Client: My target is a CENP-V/GFA domain-containing protein from Gammaproteobacteria. The site is a stretch of strands and neighbouring loops, and the binder is an antibody Fv.

Target: MIKGRCECKRVQYRIDGDIRDFSHCHCSQCRRLHGAAFASFAGVRRADFSYDSGESDLKCYASSPTHGRVFCGHCGSNILVELQAEPDELYLAMGTIEGDPALPEGYHIFVDSKAPWHSINDSLFQYPAEPDED

Starting design: VH: QVQLVQSGAEVKKPGASVKVSCKASGYTLTDDLINWMRQAPGQGLEWMGWIDAEHRSIKYADKFQGRVTFTLDTSISTAYMELSRLRSDDTAVYYCARDYIEGDIYKSYWGQGTLVTVSS VL: DVVMTQSPLSLPVTLGQPASISCRSSQSSPLLSGPFFFHWYLQKPGQSPQLLIYKVSDRASGVPDRFSGSGSGTDFTLKISRVEAEDVGVYYCMQIYQPPYTFGQGTKLEIK

Consultant: All structures and outcomes here are model predictions, plausible but untested by experiment. Numbering is sequential along each chain. H: and L: mark the antibody's heavy and light chains, and unprefixed residues are the target's.

Client: What happens with H:Y106W and L:F36E?

Consultant: That variant ranks higher than the start and becomes the working design. In CDR-H3, tryptophan rests against P65 as tyrosine does. In CDR-L1, glutamate gives up phenylalanine's contacts with C60 and A62 and finds no steady partner. The broader ring may suit the proline, but neither mutation is tested alone.

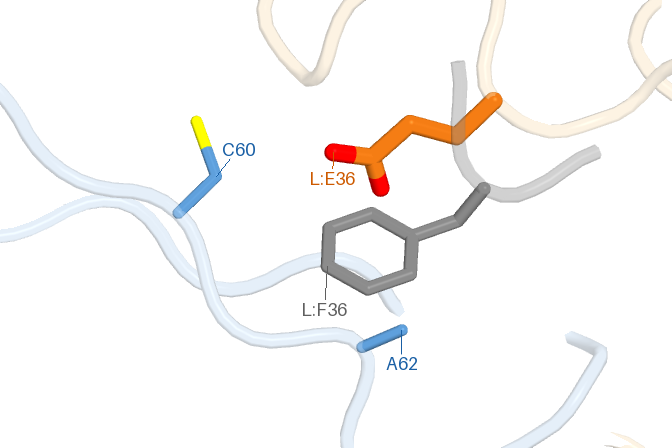
L:F36E beside C60 and A62, with the old side chain gray, the new one orange and target residues blue. Each close-up shows one of several predicted models, with close polar atoms joined by dashes; the text follows the consensus of the predictions, so the two can differ.

Client: And L:L31F with L:L32P, both in CDR-L1?

Consultant: They rank far lower. In the working design, L:L31 lies against E82, Q84 and P87, while L:L32 touches Y51 and L80 and hydrogen-bonds to E82 through its backbone. The variant cannot be placed reliably. Proline lacks an amide hydrogen and could disrupt that bond, or phenylalanine may fit poorly.

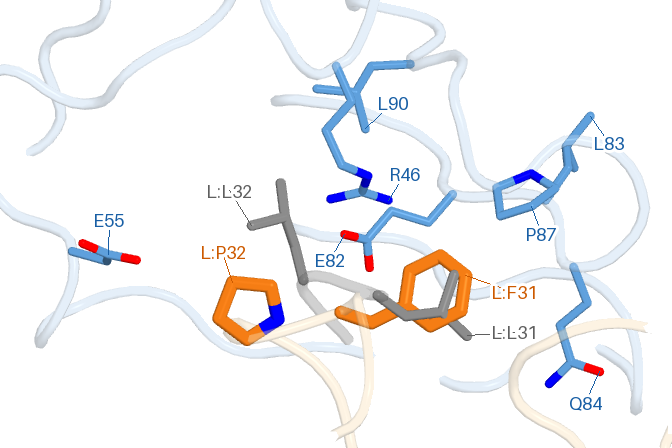
L:L31F and L:L32P near E82, Q84 and P87.

Client: How about H:D99E with L:L32F?

Consultant: The ranking hardly moves, so neither is kept. Either acid in CDR-H3 touches P65. Phenylalanine retains leucine's contacts and adds F49 and L90, but H:L33 loses P65 and T66, which may offset the gain.

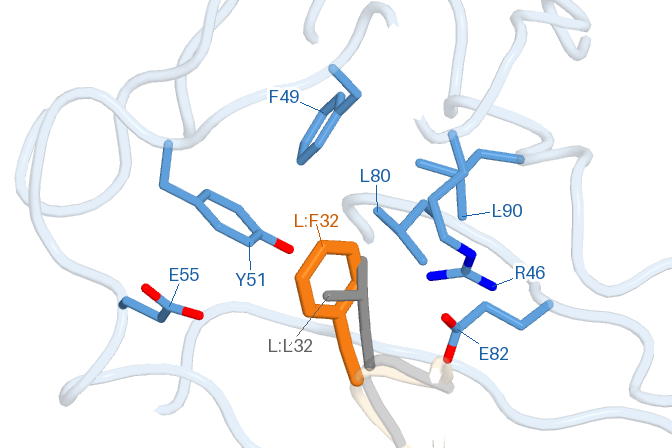
L:L32F among F49, Y51, L80 and L90.

Client: What do H:E54Y and L:S33A do?

Consultant: They rank about level, and the working design stays. In CDR-H2, tyrosine replaces glutamate's hydrogen bond to Q29 with bonds to S28 and the Q29 backbone. Alanine loses serine's side-chain bond to E82 but keeps the backbone one, suggesting the hydroxyl is dispensable.

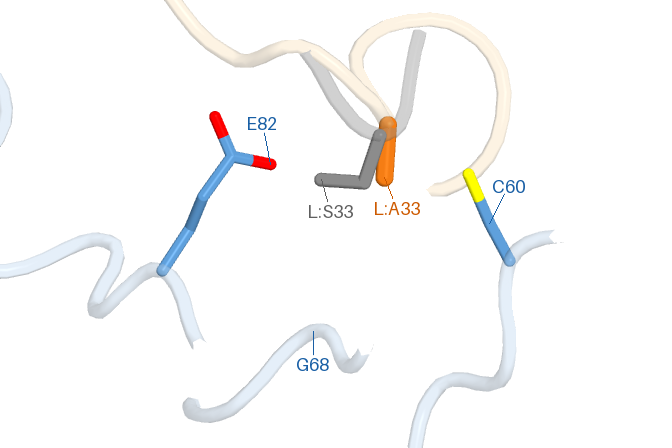
L:S33A beside C60, G68 and E82.

Client: Suppose we take H:R56A with H:W106I?

Consultant: That ranks far lower, with no dependable pose. Alanine cannot reproduce arginine's salt bridge to D112 and is unlikely to reach its neighbour A129, while isoleucine removes the ring lying on P65. Either loss could be responsible.

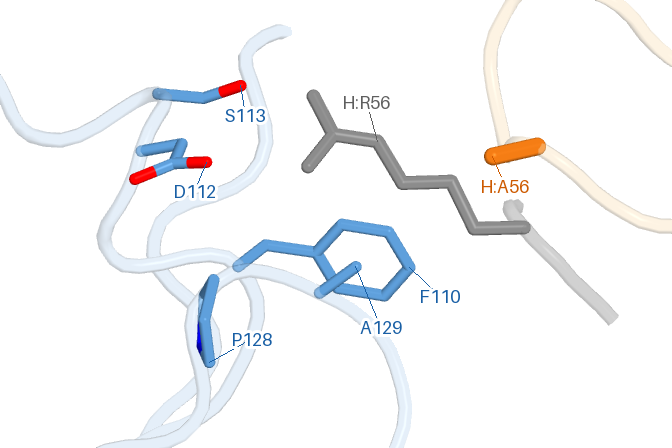
H:R56A near D112 and A129.

Client: And H:H55Q with H:R56Y, in CDR-H2?

Consultant: Far lower too, and the antibody's placement is uncertain. Glutamine removes the ring that meets H67, and tyrosine offers D112 no positive charge. Both variants lacking the arginine fall, which points to the salt bridge without isolating it.

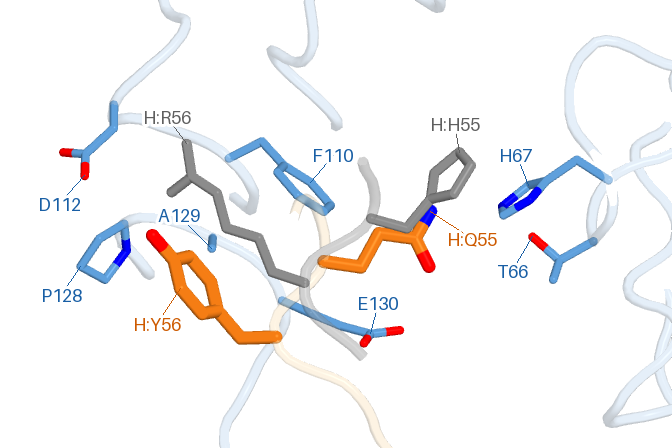
H:H55Q and H:R56Y with H67, F110 and D112.

Client: What about H:S57T and L:L32D?

Consultant: The rank is essentially unchanged, so both are set aside. Serine and threonine alike only graze E130. Aspartate hydrogen-bonds to Y51 and keeps the backbone bond to E82, but sits near the negative charges of E55 and E82, perhaps cancelling any benefit.

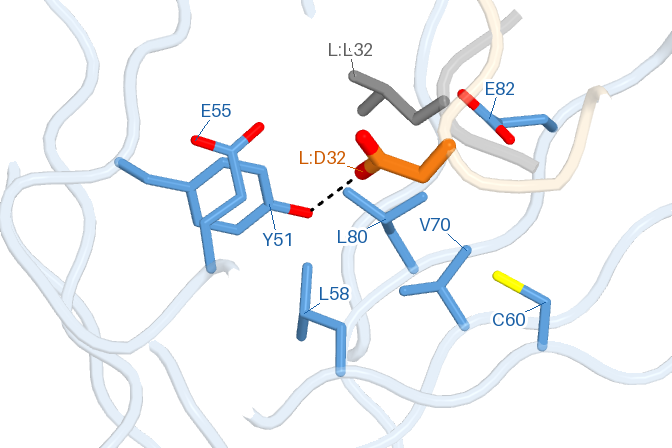
L:L32D near Y51, E55 and E82.

Client: How does H:L33D fare with L:F37N?

Consultant: It ranks far lower and yields no trustworthy structure. In the working design, H:L33 in CDR-H1 covers P65 and T66, and L:F37 leans on Q84. Small polar side chains probably replace that nonpolar packing badly.

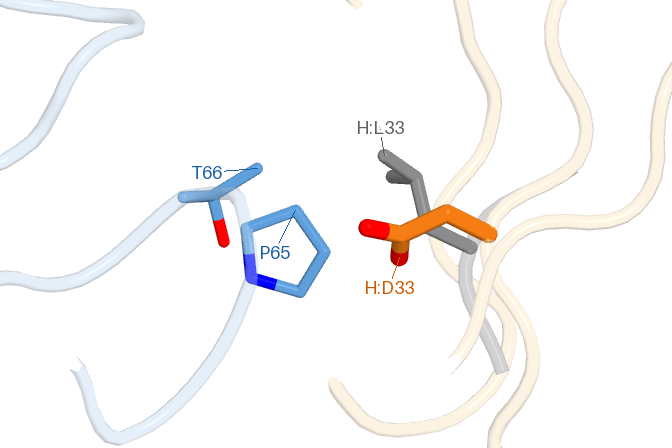
H:L33D beside P65 and T66.

Client: And H:H55Y with H:I101L?

Consultant: This pair ranks far lower. H:H55 normally touches H67, and H:I101 in CDR-H3 fits against A62, S64 and P65. Leucine branches differently from isoleucine, so shape may matter, but there is no reliable pose to confirm it.

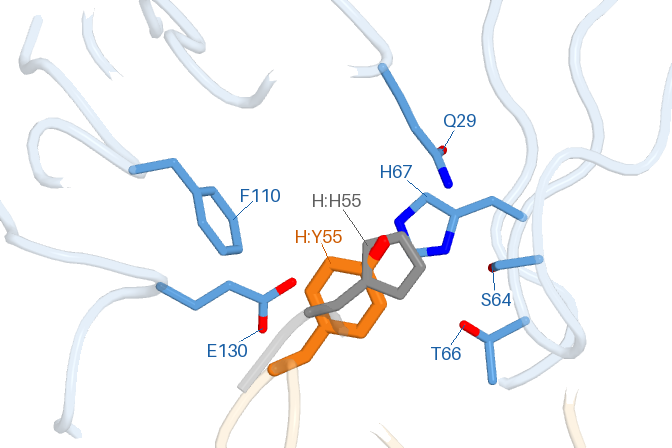
H:H55Y near Q29, H67 and F110.

Client: What comes of H:E54D and L:L32N?

Consultant: A near tie, so the working design stands. The shorter aspartate loses the bond to Q29 and just brushes F110. Asparagine gives up leucine's contact with L80, hydrogen-bonds to Y51 and E55, and preserves the backbone bond to E82.

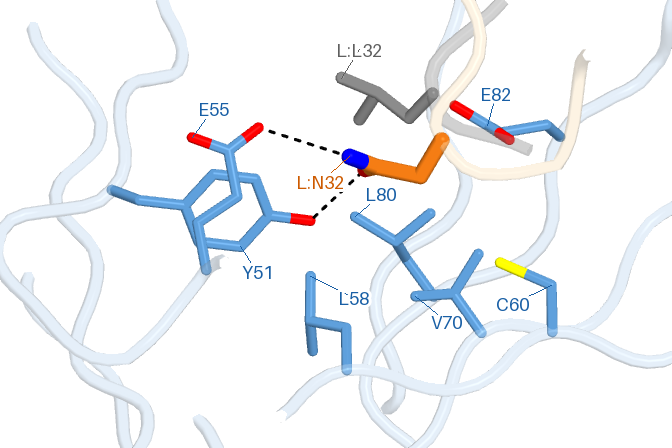
L:L32N with Y51, E55, V70 and E82.

Client: What about H:L33G with L:L31D?

Consultant: The variant ranks far lower and cannot be positioned with confidence. Glycine leaves no side chain to cover P65 and T66. Aspartate puts an acid where leucine touches E82, so repulsion may add to the lost packing.

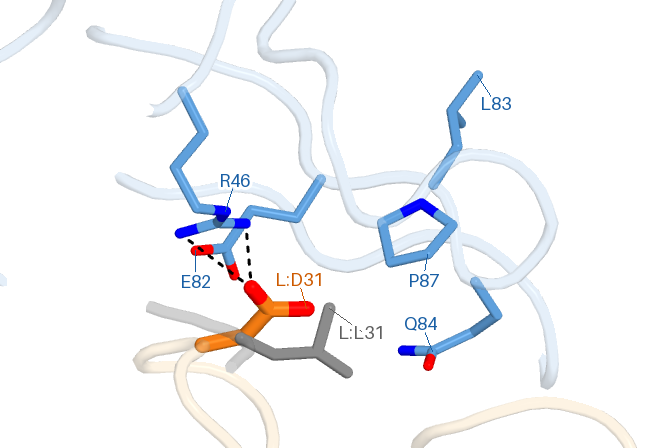
L:L31D near E82, Q84 and P87.

Client: And H:H55N with L:P99E?

Consultant: They rank far lower, again without a settled pose. Asparagine removes the ring against H67, and glutamate brings a charge to CDR-L3, where proline rests on Q84 and A85. Either change might spoil a close fit.

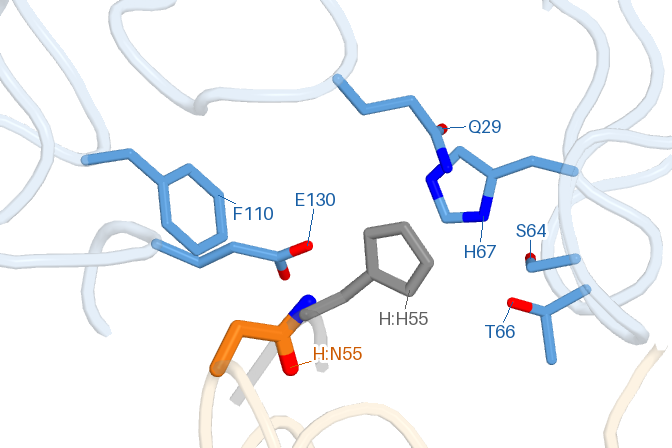
H:H55N near H67 and F110, with the variant laid onto the earlier design's pose.

Client: How does H:H55Y do alongside L:P99I?

Consultant: It ranks about the same and is not adopted. Tyrosine keeps H67 and adds contact with F110 and a hydrogen bond to Q29. Isoleucine keeps A85 and forms a backbone-to-backbone bond with Q84. Since H:H55Y is tolerated here, H:I101L is the likelier cause of that earlier pair's fall.

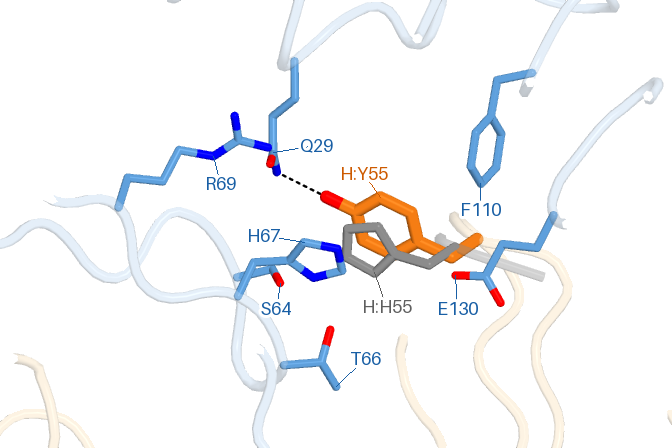
H:H55Y among Q29, H67, R69 and F110.

Client: What of H:L33A with L:L31H?

Consultant: That ranks far lower, and its arrangement is unclear. Alanine offers P65 and T66 less surface, while histidine puts a polar ring in leucine's place by E82, Q84 and P87. At least one of these leucines seems important.

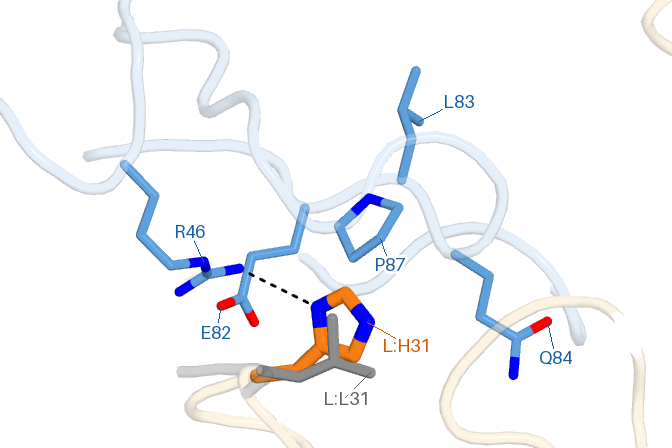
L:L31H beside E82, Q84 and P87.

Client: And L:L32I with L:E36L?

Consultant: They rank higher, and both enter the working design. Isoleucine trades Y51 for V70 while retaining L80 and the backbone bond to E82. Where glutamate has no steady partner, leucine settles against C60, Y61 and A62. Nonpolar coverage of these strands plausibly helps, though the credit cannot be divided.

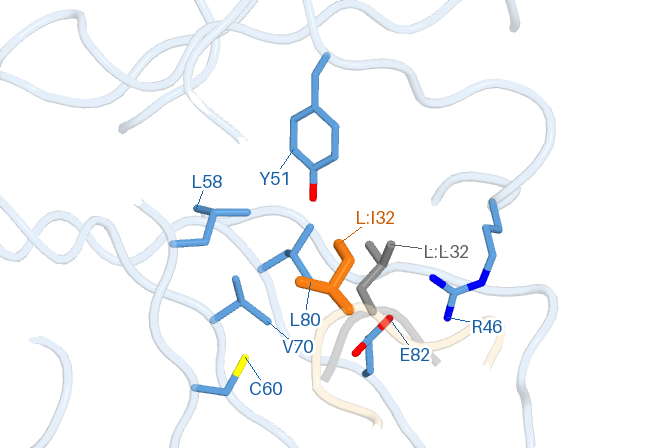
L:L32I among Y51, V70, L80 and E82.

Client: What do H:E54L and L:I96A give?

Consultant: No real change in rank, so neither is carried forward. In this working design H:E54 only skims S64, and leucine likewise skims Q29 and F110. In CDR-L3, isoleucine and alanine both scarcely reach Q84, so little appears gained or lost.

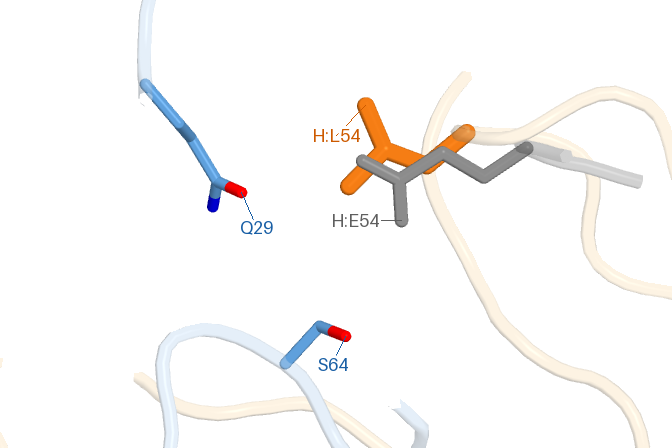
H:E54L near Q29 and S64.

Client: And L:I96A with L:P99I?

Consultant: This variant ranks higher and becomes the working design. L:A96 turns a glancing contact into a backbone hydrogen bond to Q84. L:I99 keeps proline's contact with A85 and bonds to the Q84 backbone, perhaps using the amide hydrogen that proline lacks. L:Q98 also gains P87. Each mutation only ties when paired differently, so they may cooperate.

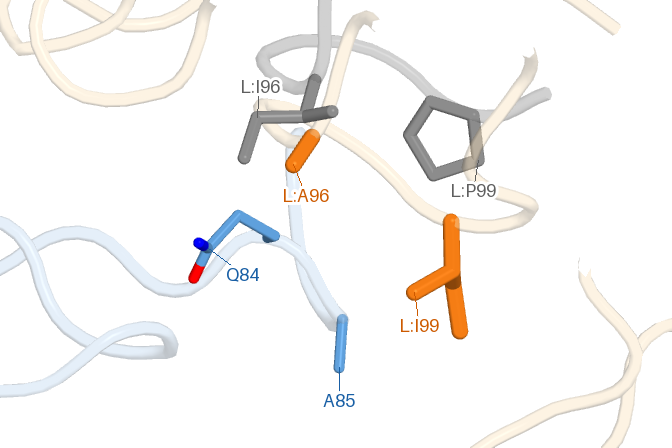
L:P99I and L:I96A beside Q84 and A85.

Client: Which design is best overall?

Consultant: That one, carrying H:Y106W, L:L32I, L:F36L, L:I96A and L:P99I relative to the start. It ranks far higher than the starting design, with moderate confidence in its predicted interface.

Final design: VH: QVQLVQSGAEVKKPGASVKVSCKASGYTLTDDLINWMRQAPGQGLEWMGWIDAEHRSIKYADKFQGRVTFTLDTSISTAYMELSRLRSDDTAVYYCARDYIEGDIWKSYWGQGTLVTVSS VL: DVVMTQSPLSLPVTLGQPASISCRSSQSSPLISGPLFFHWYLQKPGQSPQLLIYKVSDRASGVPDRFSGSGSGTDFTLKISRVEAEDVGVYYCMQAYQIPYTFGQGTKLEIK

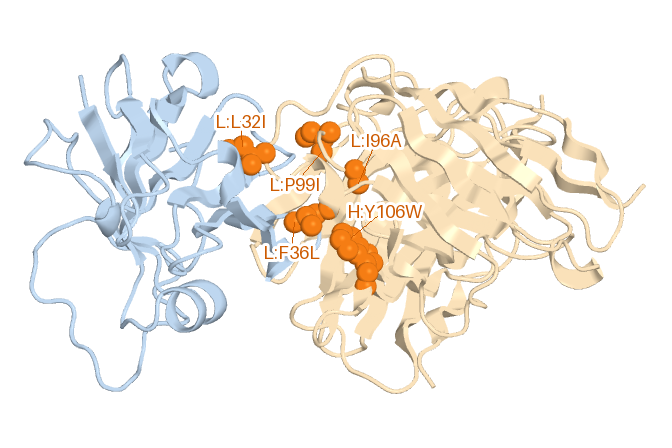
The final complex, with the target pale blue, the binder pale orange and side chains that differ from the start as orange spheres.

Client: So what does this target want from a binder?

Consultant: The predictions favor nonpolar packing around P65 from H:L33, H:I101 and H:W106, a ring at H:55 against H67, and arginine at H:56 facing D112. In the light chain they favor leucine at L:31, aliphatic side chains at L:32 and L:36 over the strands, and phenylalanine at L:37. Backbone hydrogen bonds complete the interface, from L:32 and L:33 to E82 and from L:A96 and L:I99 to Q84.

H:54 and L:32 tolerate varied chemistry. Because the mutations come in pairs, the warnings are inferences: avoid proline at L:32, shrinking H:L33, replacing L:L31 or H:I101, and removing the positive charge at H:56.